Engineer: A tyrosine sits among prolines and greasy side chains at this site on a DUF2249 domain-containing protein from Deinococci. The binder is a 72-residue minibinder.

Target: MGSRFLDNRGLEPPDPMIRTLEALEGMAPGEVLVIHNDRVPVYLLPQLADAGAEYQVEELPDGSARVRITKGA

Starting binder: DEEAEIEEIIEEILEALEEEDEELYEELRKFMESGDKVSPEEFVRFFMKFYRKSDSPEVKELFRKLLRLLIQ

Modelled complex:
């Protein structure tokens, strides 16, 4: 089971959110998606929970964020 | 003014949906008529759901514009 990666840095809203949710929709249960965004995507997180996904947020020293998203079973 | 721009886009979406998707049109109309205070987070959640439900490229583009204003 591999990880997918999306680099959303430099994209304008709502493209990071759309790309992330569309990728998640195509994932099998248990698959992992890691995104890299310019900042913590506060509006995305509740929607990940709504979709049954689990997530971990890592805020990086440069102010960007990585979110590790696991598709729900 | 941002609120006025948001309202204009919603009117355009409603006009497009009236002919293309009566069910989605009524759902959006009810959401806007509720009169309840809705947090920015709730607006984004709701409009993303509508964006994903729509089969129309024109409607999807209007929702994209709306979401860009809300998410900034």
């Amino acid at each position: 089971m591999g990880s997918r990666f999306l680099d959303n840095r430099g994209l304008e809203p709502p493209d990071p959110m759309i790309r992330t949710l569309e990728a998640l929709e195509g994932m099998a249960p248990g698959e992992v998606l890691v995104i890299h965004n310019d900042r913590v995507p506060v509006y995305l997180l509740p929607q990940l929970a709504d979709a049954g996904a689990e997530y971990q947020v890592e805020e990086l020293p440069d102010g960007s964020a990585r979110v590790r998203i696991t598709k729900g079973a | 003014d941002e609120e006025a721009e948001i309202e204009e886009i919603i009117e355009e979406i409603l006009e497009a949906l009236e002919e293309e998707d009566e069910e989605l049109y009524e759902e959006l109309r009810k959401f806007m008529e509720s009169g309840d205070k809705v947090s920015p987070e709730e607006f984004v959640r709701f409009f993303m759901k509508f964006y994903r439900k729509s089969d129309s490229p024109e409607v999807k583009e209007l929702f994209r514009k709306l979401l860009r204003l809300l998410i900034q």

Analyst: That is the target's Y43. Binder helices 3 and 4 cover it, along with target P13, P14, M17 and I18, and reach several acidic residues nearby. Every structure and outcome here is computed, not measured.

Engineer: Binder Y51, in helix 3, rests on target I18. Is Y51R predicted to strengthen binding?

Analyst: No, it probably weakens it. Arginine forms salt bridges with target E22 and E25, but binder M48 loses M17 and I18. The charge pairs apparently cannot repay the disturbed packing.

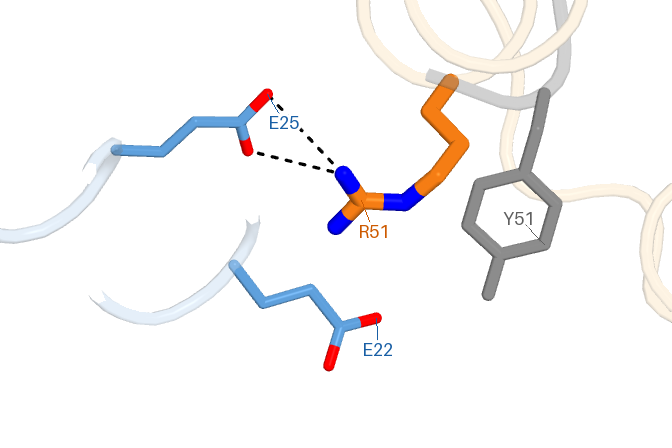
Y51R near target E22 and E25, with the old binder overlaid on the new pose; old side chains are gray, new ones orange and target residues blue. Here and below, any dashes link polar atoms that lie close in one sampled model; only those that persist from model to model count as bonds in the text.

Engineer: In the binder, R45 pairs with target D50, M48 touches M17, I18 and Q47, and helix 4's R64 meets P14 and D15. Does R45Y+M48L+R64L reduce predicted binding?

Analyst: Yes, sharply. Y45 hydrogen-bonds to Q47 and D50, and L48 adds L21, but both arginine salt bridges vanish, as does binder R68's with E12. Lost charge pairing may contribute, though no single substitution can be blamed.

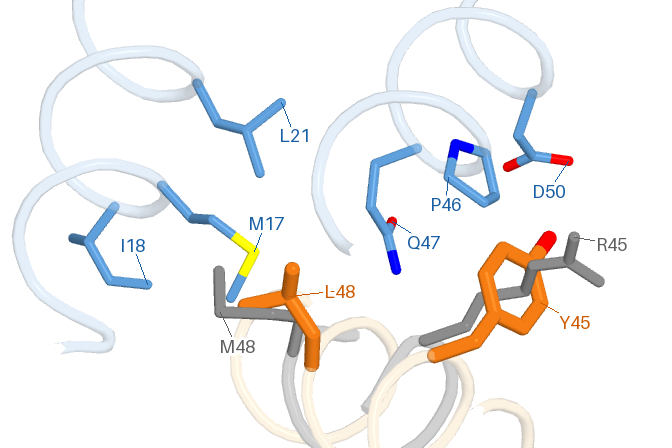
M48L and R45Y with target M17, I18, L21, P46, Q47 and D50.

Engineer: Binder I71, in helix 4, contacts target P13, P14, M17 and Y43. What is the predicted consequence of I71M?

Analyst: Improvement, so this becomes the working design. Methionine keeps those partners and binder R64 reaches I18, although Q72 loses its hydrogen bond to target R39. A flexible, unbranched chain probably fits this hydrophobic patch better.

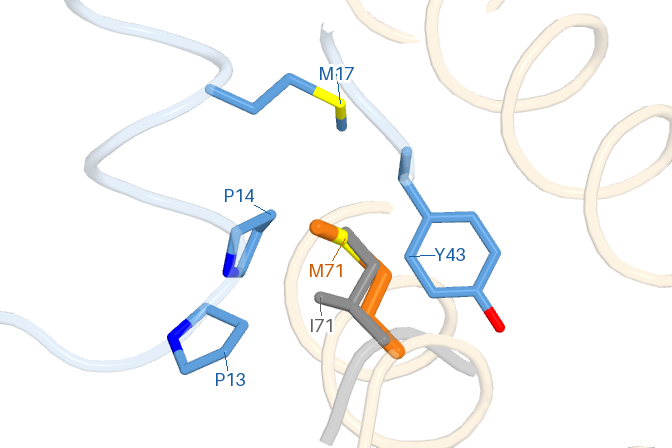
I71M with target P13, P14, M17 and Y43.

Engineer: Binder E41, in helix 3, grazes target Y43. Is E41A likely to harm binding?

Analyst: No, likely neutral, and E41 stays. Alanine lies against Y43, suggesting the acid contributes little.

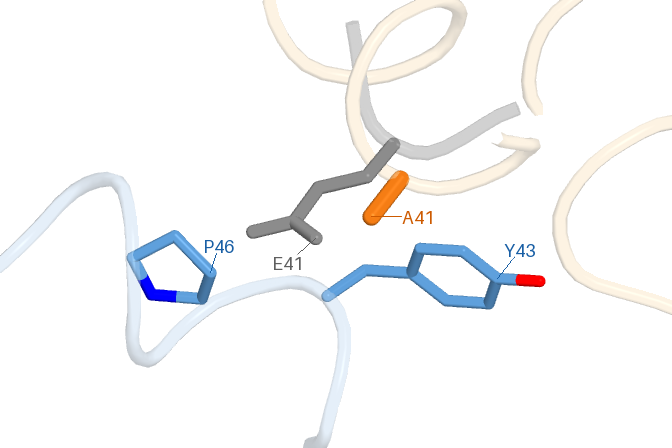
E41A with target Y43 and P46.

Engineer: Take E41M+Y51I+M71K, replacing the binder's light touch on Y43, its ring on I18 and its methionine in the hydrophobic patch. Which is predicted to bind more tightly, this variant or the working design?

Analyst: The working design. M41 gains target V42 and P46, but I51 disengages and K71 only brushes R39. Lysine's charge plausibly suits the patch poorly, though its effect is not isolated.

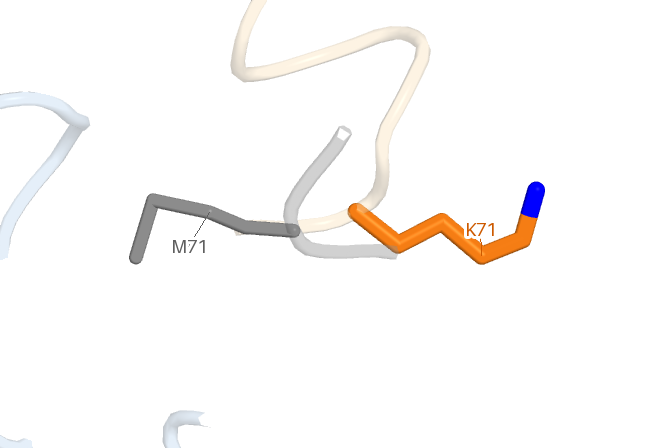
M71K, with the old binder overlaid on the new pose and no target residue close enough to draw.

Engineer: Could you tell me whether Y51Q, replacing the binder's ring on target I18, improves predicted affinity?

Analyst: No, predicted affinity drops. Glutamine hardly reaches I18, and binder R64 loses it too. As with arginine, a flexible polar chain seems a poor replacement for a broad aromatic face.

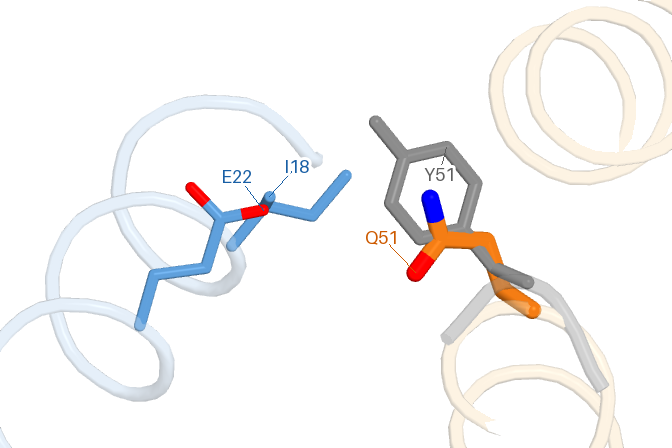
Y51Q with target I18 and E22.

Engineer: Binder V44, in helix 3, sits against target M17 and Y43. Is V44L likely to strengthen binding?

Analyst: No, it probably weakens it greatly. Leucine keeps Y43 but loses M17, and binder R64 leaves I18. Its branch lies farther from the backbone, which may be awkward in a tight space.

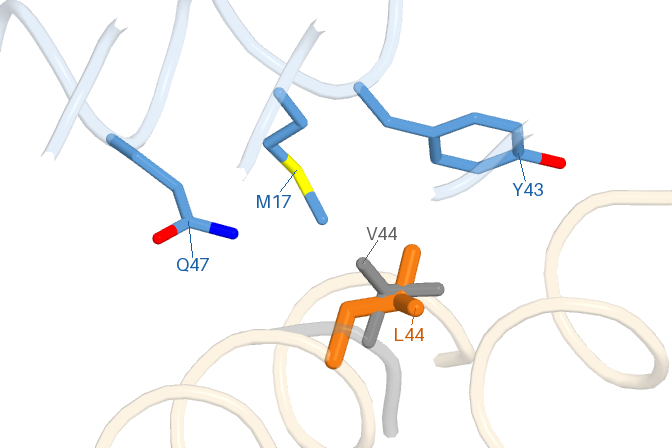
V44L with target M17, Y43 and Q47.

Engineer: Binder R64 pairs with target D15 and leans on I18. Does R64L alone reduce predicted binding?

Analyst: Yes, it does. Leucine merely skims P14 and I18 and cannot form the salt bridge. Both arginine's reach and its charge probably matter.

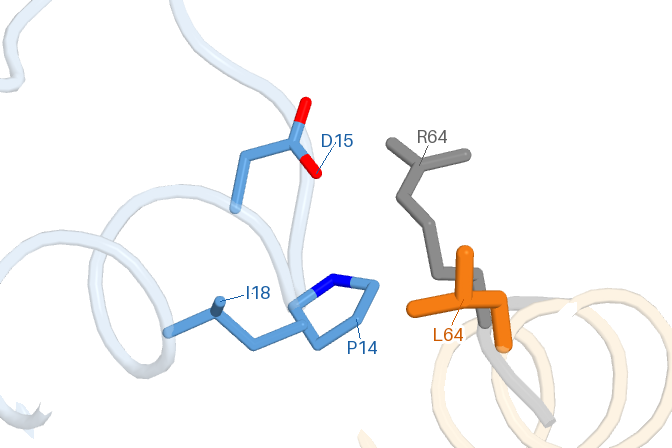
R64L with target P14, D15 and I18.

Engineer: Binder M71 covers target P13, P14, M17 and Y43. Give me a verdict on the predicted effect of M71F.

Analyst: Decline, and a large one. Phenylalanine touches the same residues, but binder M48 loses L21 and R64 loses I18. The rigid ring may prop neighboring side chains away from the target.

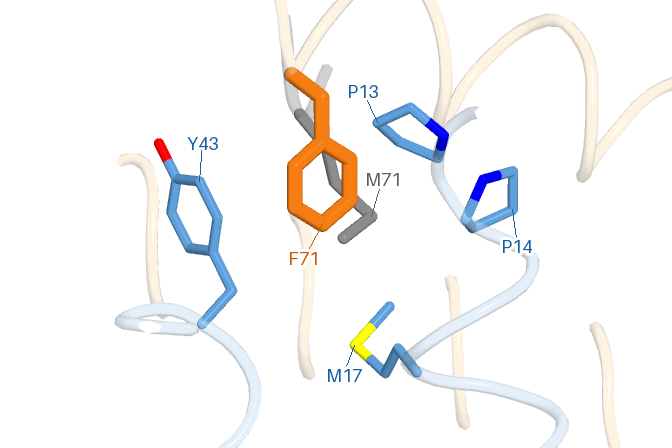
M71F with target P13, P14, M17 and Y43.

Engineer: Binder R52, in helix 3, forms a salt bridge with target E25. Is R52L likely to be harmful?

Analyst: No, likely beneficial, and it joins the working design. Leucine rests against E25, while binder Y51 gains a hydrogen bond to E22, L67 reaches M17 and R68 meets P14. Closer seating seems to outweigh a salt bridge at the edge.

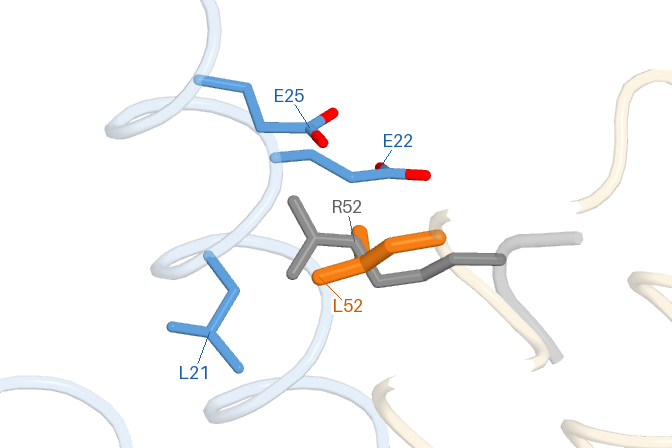
R52L with target L21, E22 and E25.

Engineer: Binder R68, in helix 4, now touches target P14. Which should bind more tightly, R68K or the working design?

Analyst: Neither; the predictions look equivalent, so R68 stays. Lysine also touches P14, presumably through a similar hydrocarbon stem.

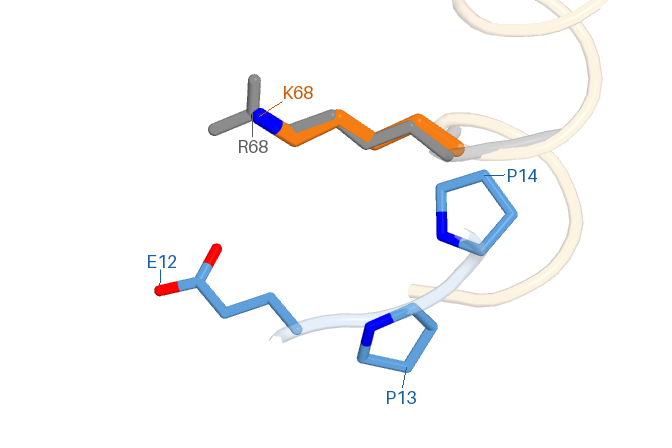
R68K with target E12, P13 and P14.

Engineer: Binder P40, in helix 3, skims target Y43, L52 touches E25, and M71 fills the hydrophobic patch. Does P40V+L52A+M71F improve predicted affinity?

Analyst: No, predicted affinity falls steeply. V40 meets Y43, but A52 loses contact, F71 misses P14, and Y51's hydrogen bond disappears. M71F fared badly alone, making it a likely contributor.

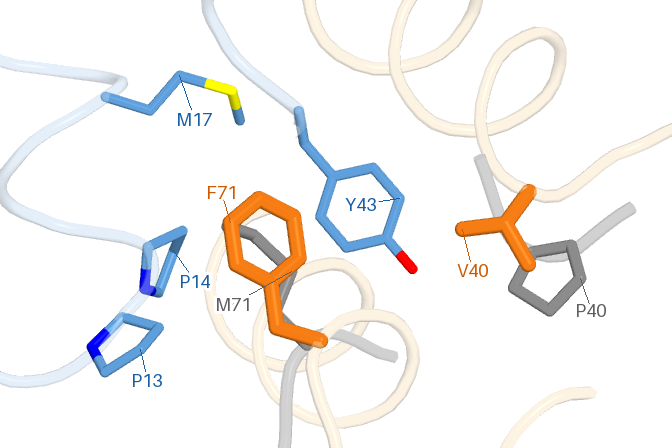
M71F and P40V with target P13, P14, M17 and Y43.

Engineer: Binder Y51 engages target I18 and E22, L52 touches E25, and R68 touches P14. Is Y51G+L52Y+R68P likely to strengthen binding?

Analyst: No, it probably weakens it greatly. Y52 takes over I18 and E22, but G51 offers no contact and P68 only grazes P13. Glycine and proline both tend to destabilize helices, which may outweigh the relocated ring.

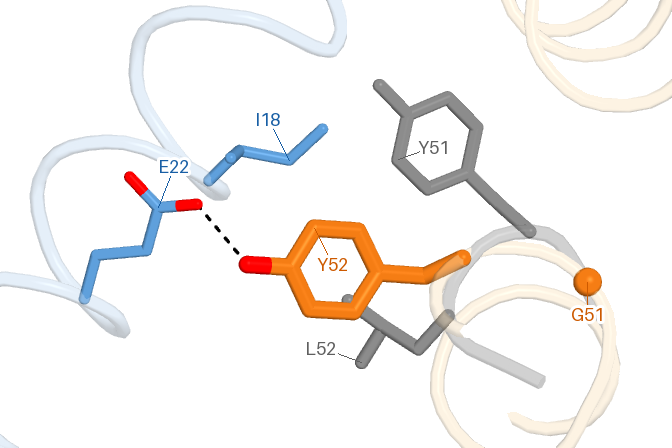
L52Y and Y51G near target I18 and E22, with the old binder overlaid on the new pose.

Engineer: Binder P40 has only slight contact with target Y43. Does P40M reduce predicted binding?

Analyst: No, predicted binding holds, and P40 stays. Methionine settles against Y43 and binder E41 reaches P46, but extra contact at this edge apparently adds little.

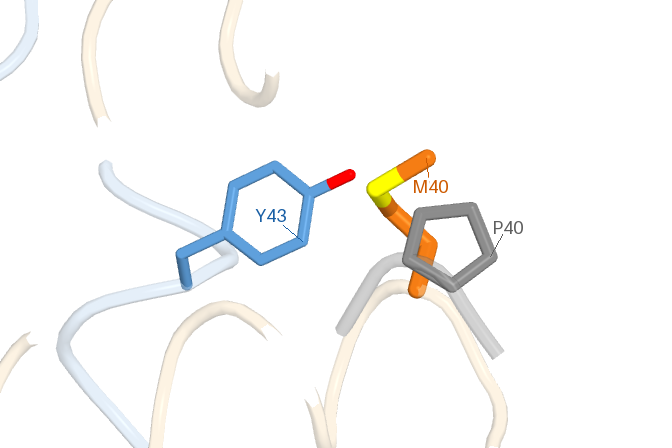
P40M with target Y43.

Engineer: Binder P40 skims target Y43, M48 spans M17, I18, L21 and Q47, and M71 covers both loop prolines, M17 and Y43. A verdict on the prediction on P40L+M48S+M71V?

Analyst: Decline. L40 meets Y43, but S48 offers only a hydrogen bond to Q47, and V71 loses P14 and M17. Shortening both methionines probably leaves hydrophobic surface uncovered.

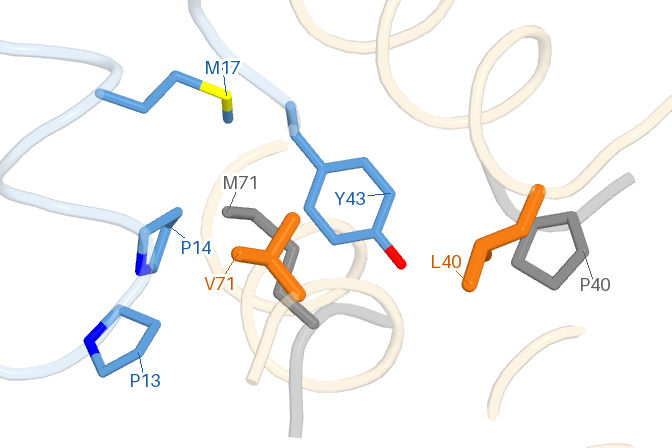
M71V and P40L with target P13, P14, M17 and Y43.

Engineer: Binder V44 touches target M17 and Y43, R45 pairs with D50, and R68 touches P14. Is V44I+R45H+R68M likely to harm binding?

Analyst: No, likely beneficial, and all three enter the working design. H45 lies against P46 and Q47 and hydrogen-bonds to Q47 and D50. I44 keeps only Y43, and M68 brushes P13 and P14. The histidine's network could explain the gain, but nothing separates the substitutions. Since I44, like L44, loses M17, that loss alone does not explain leucine's result.

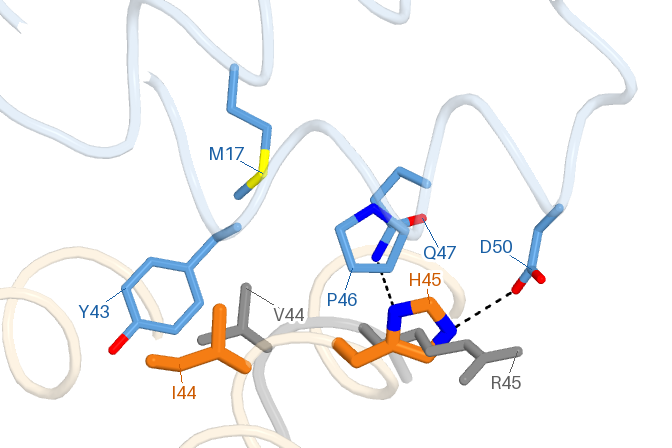
R45H and V44I with target M17, Y43, P46, Q47 and D50.

Engineer: Binder E27, in helix 2, has no lasting target contact, H45 bonds to Q47 and D50, and Y51 engages I18 and E22. Which is predicted to bind more tightly, E27M+H45A+Y51N or the working design?

Analyst: The working design, by far. M27 stays off the target, A45 loses the hydrogen bonds, and N51 keeps E22 but loses I18. Binder K49 also loses its salt bridge with D50. Removing both rings probably costs packing and polar contacts together.

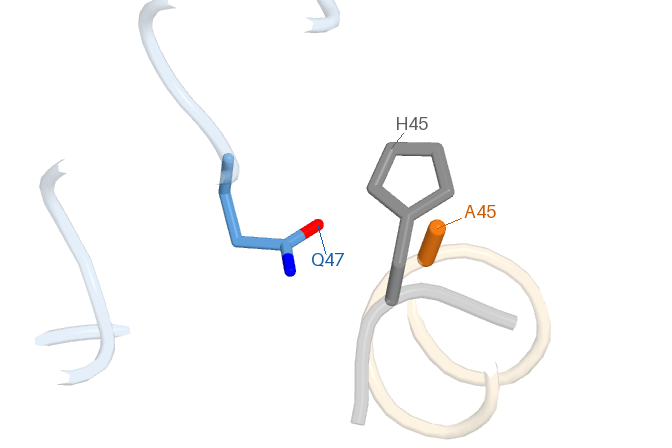
H45A near target Q47, with the old binder overlaid on the new pose.

Engineer: Which design comes out best overall?

Analyst: The one carrying V44I+R45H+R52L+R68M+I71M. It is predicted to bind far better than the start, with a confidently modelled interface.

Final binder: DEEAEIEEIIEEILEALEEEDEELYEELRKFMESGDKVSPEEFIHFFMKFYLKSDSPEVKELFRKLLMLLMQ

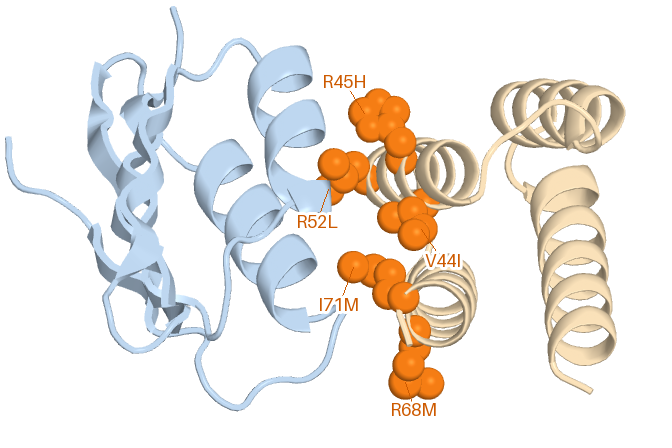
The final complex, with the target pale blue, the binder pale orange and side chains that differ from the start as orange spheres.

Engineer: What does this target want from a binder?

Analyst: The predictions favor flexible hydrophobic side chains over its nonpolar surface: binder M71 against P13, P14, M17 and Y43, and M48 across M17, I18, L21 and Q47. They favor tyrosine at binder position 51 for I18 and E22, arginine at 64 for D15, and leucine over arginine at 52. Histidine at 45, facing Q47 and D50, and valine or isoleucine at 44 also appear suitable, though H45 and I44 are never tried alone. Positions 40, 41 and 68 tolerate some change. The predictions argue against phenylalanine at 71, leucine at 44 or 64, and trading the ring at 51 for a polar chain, even one that adds salt bridges.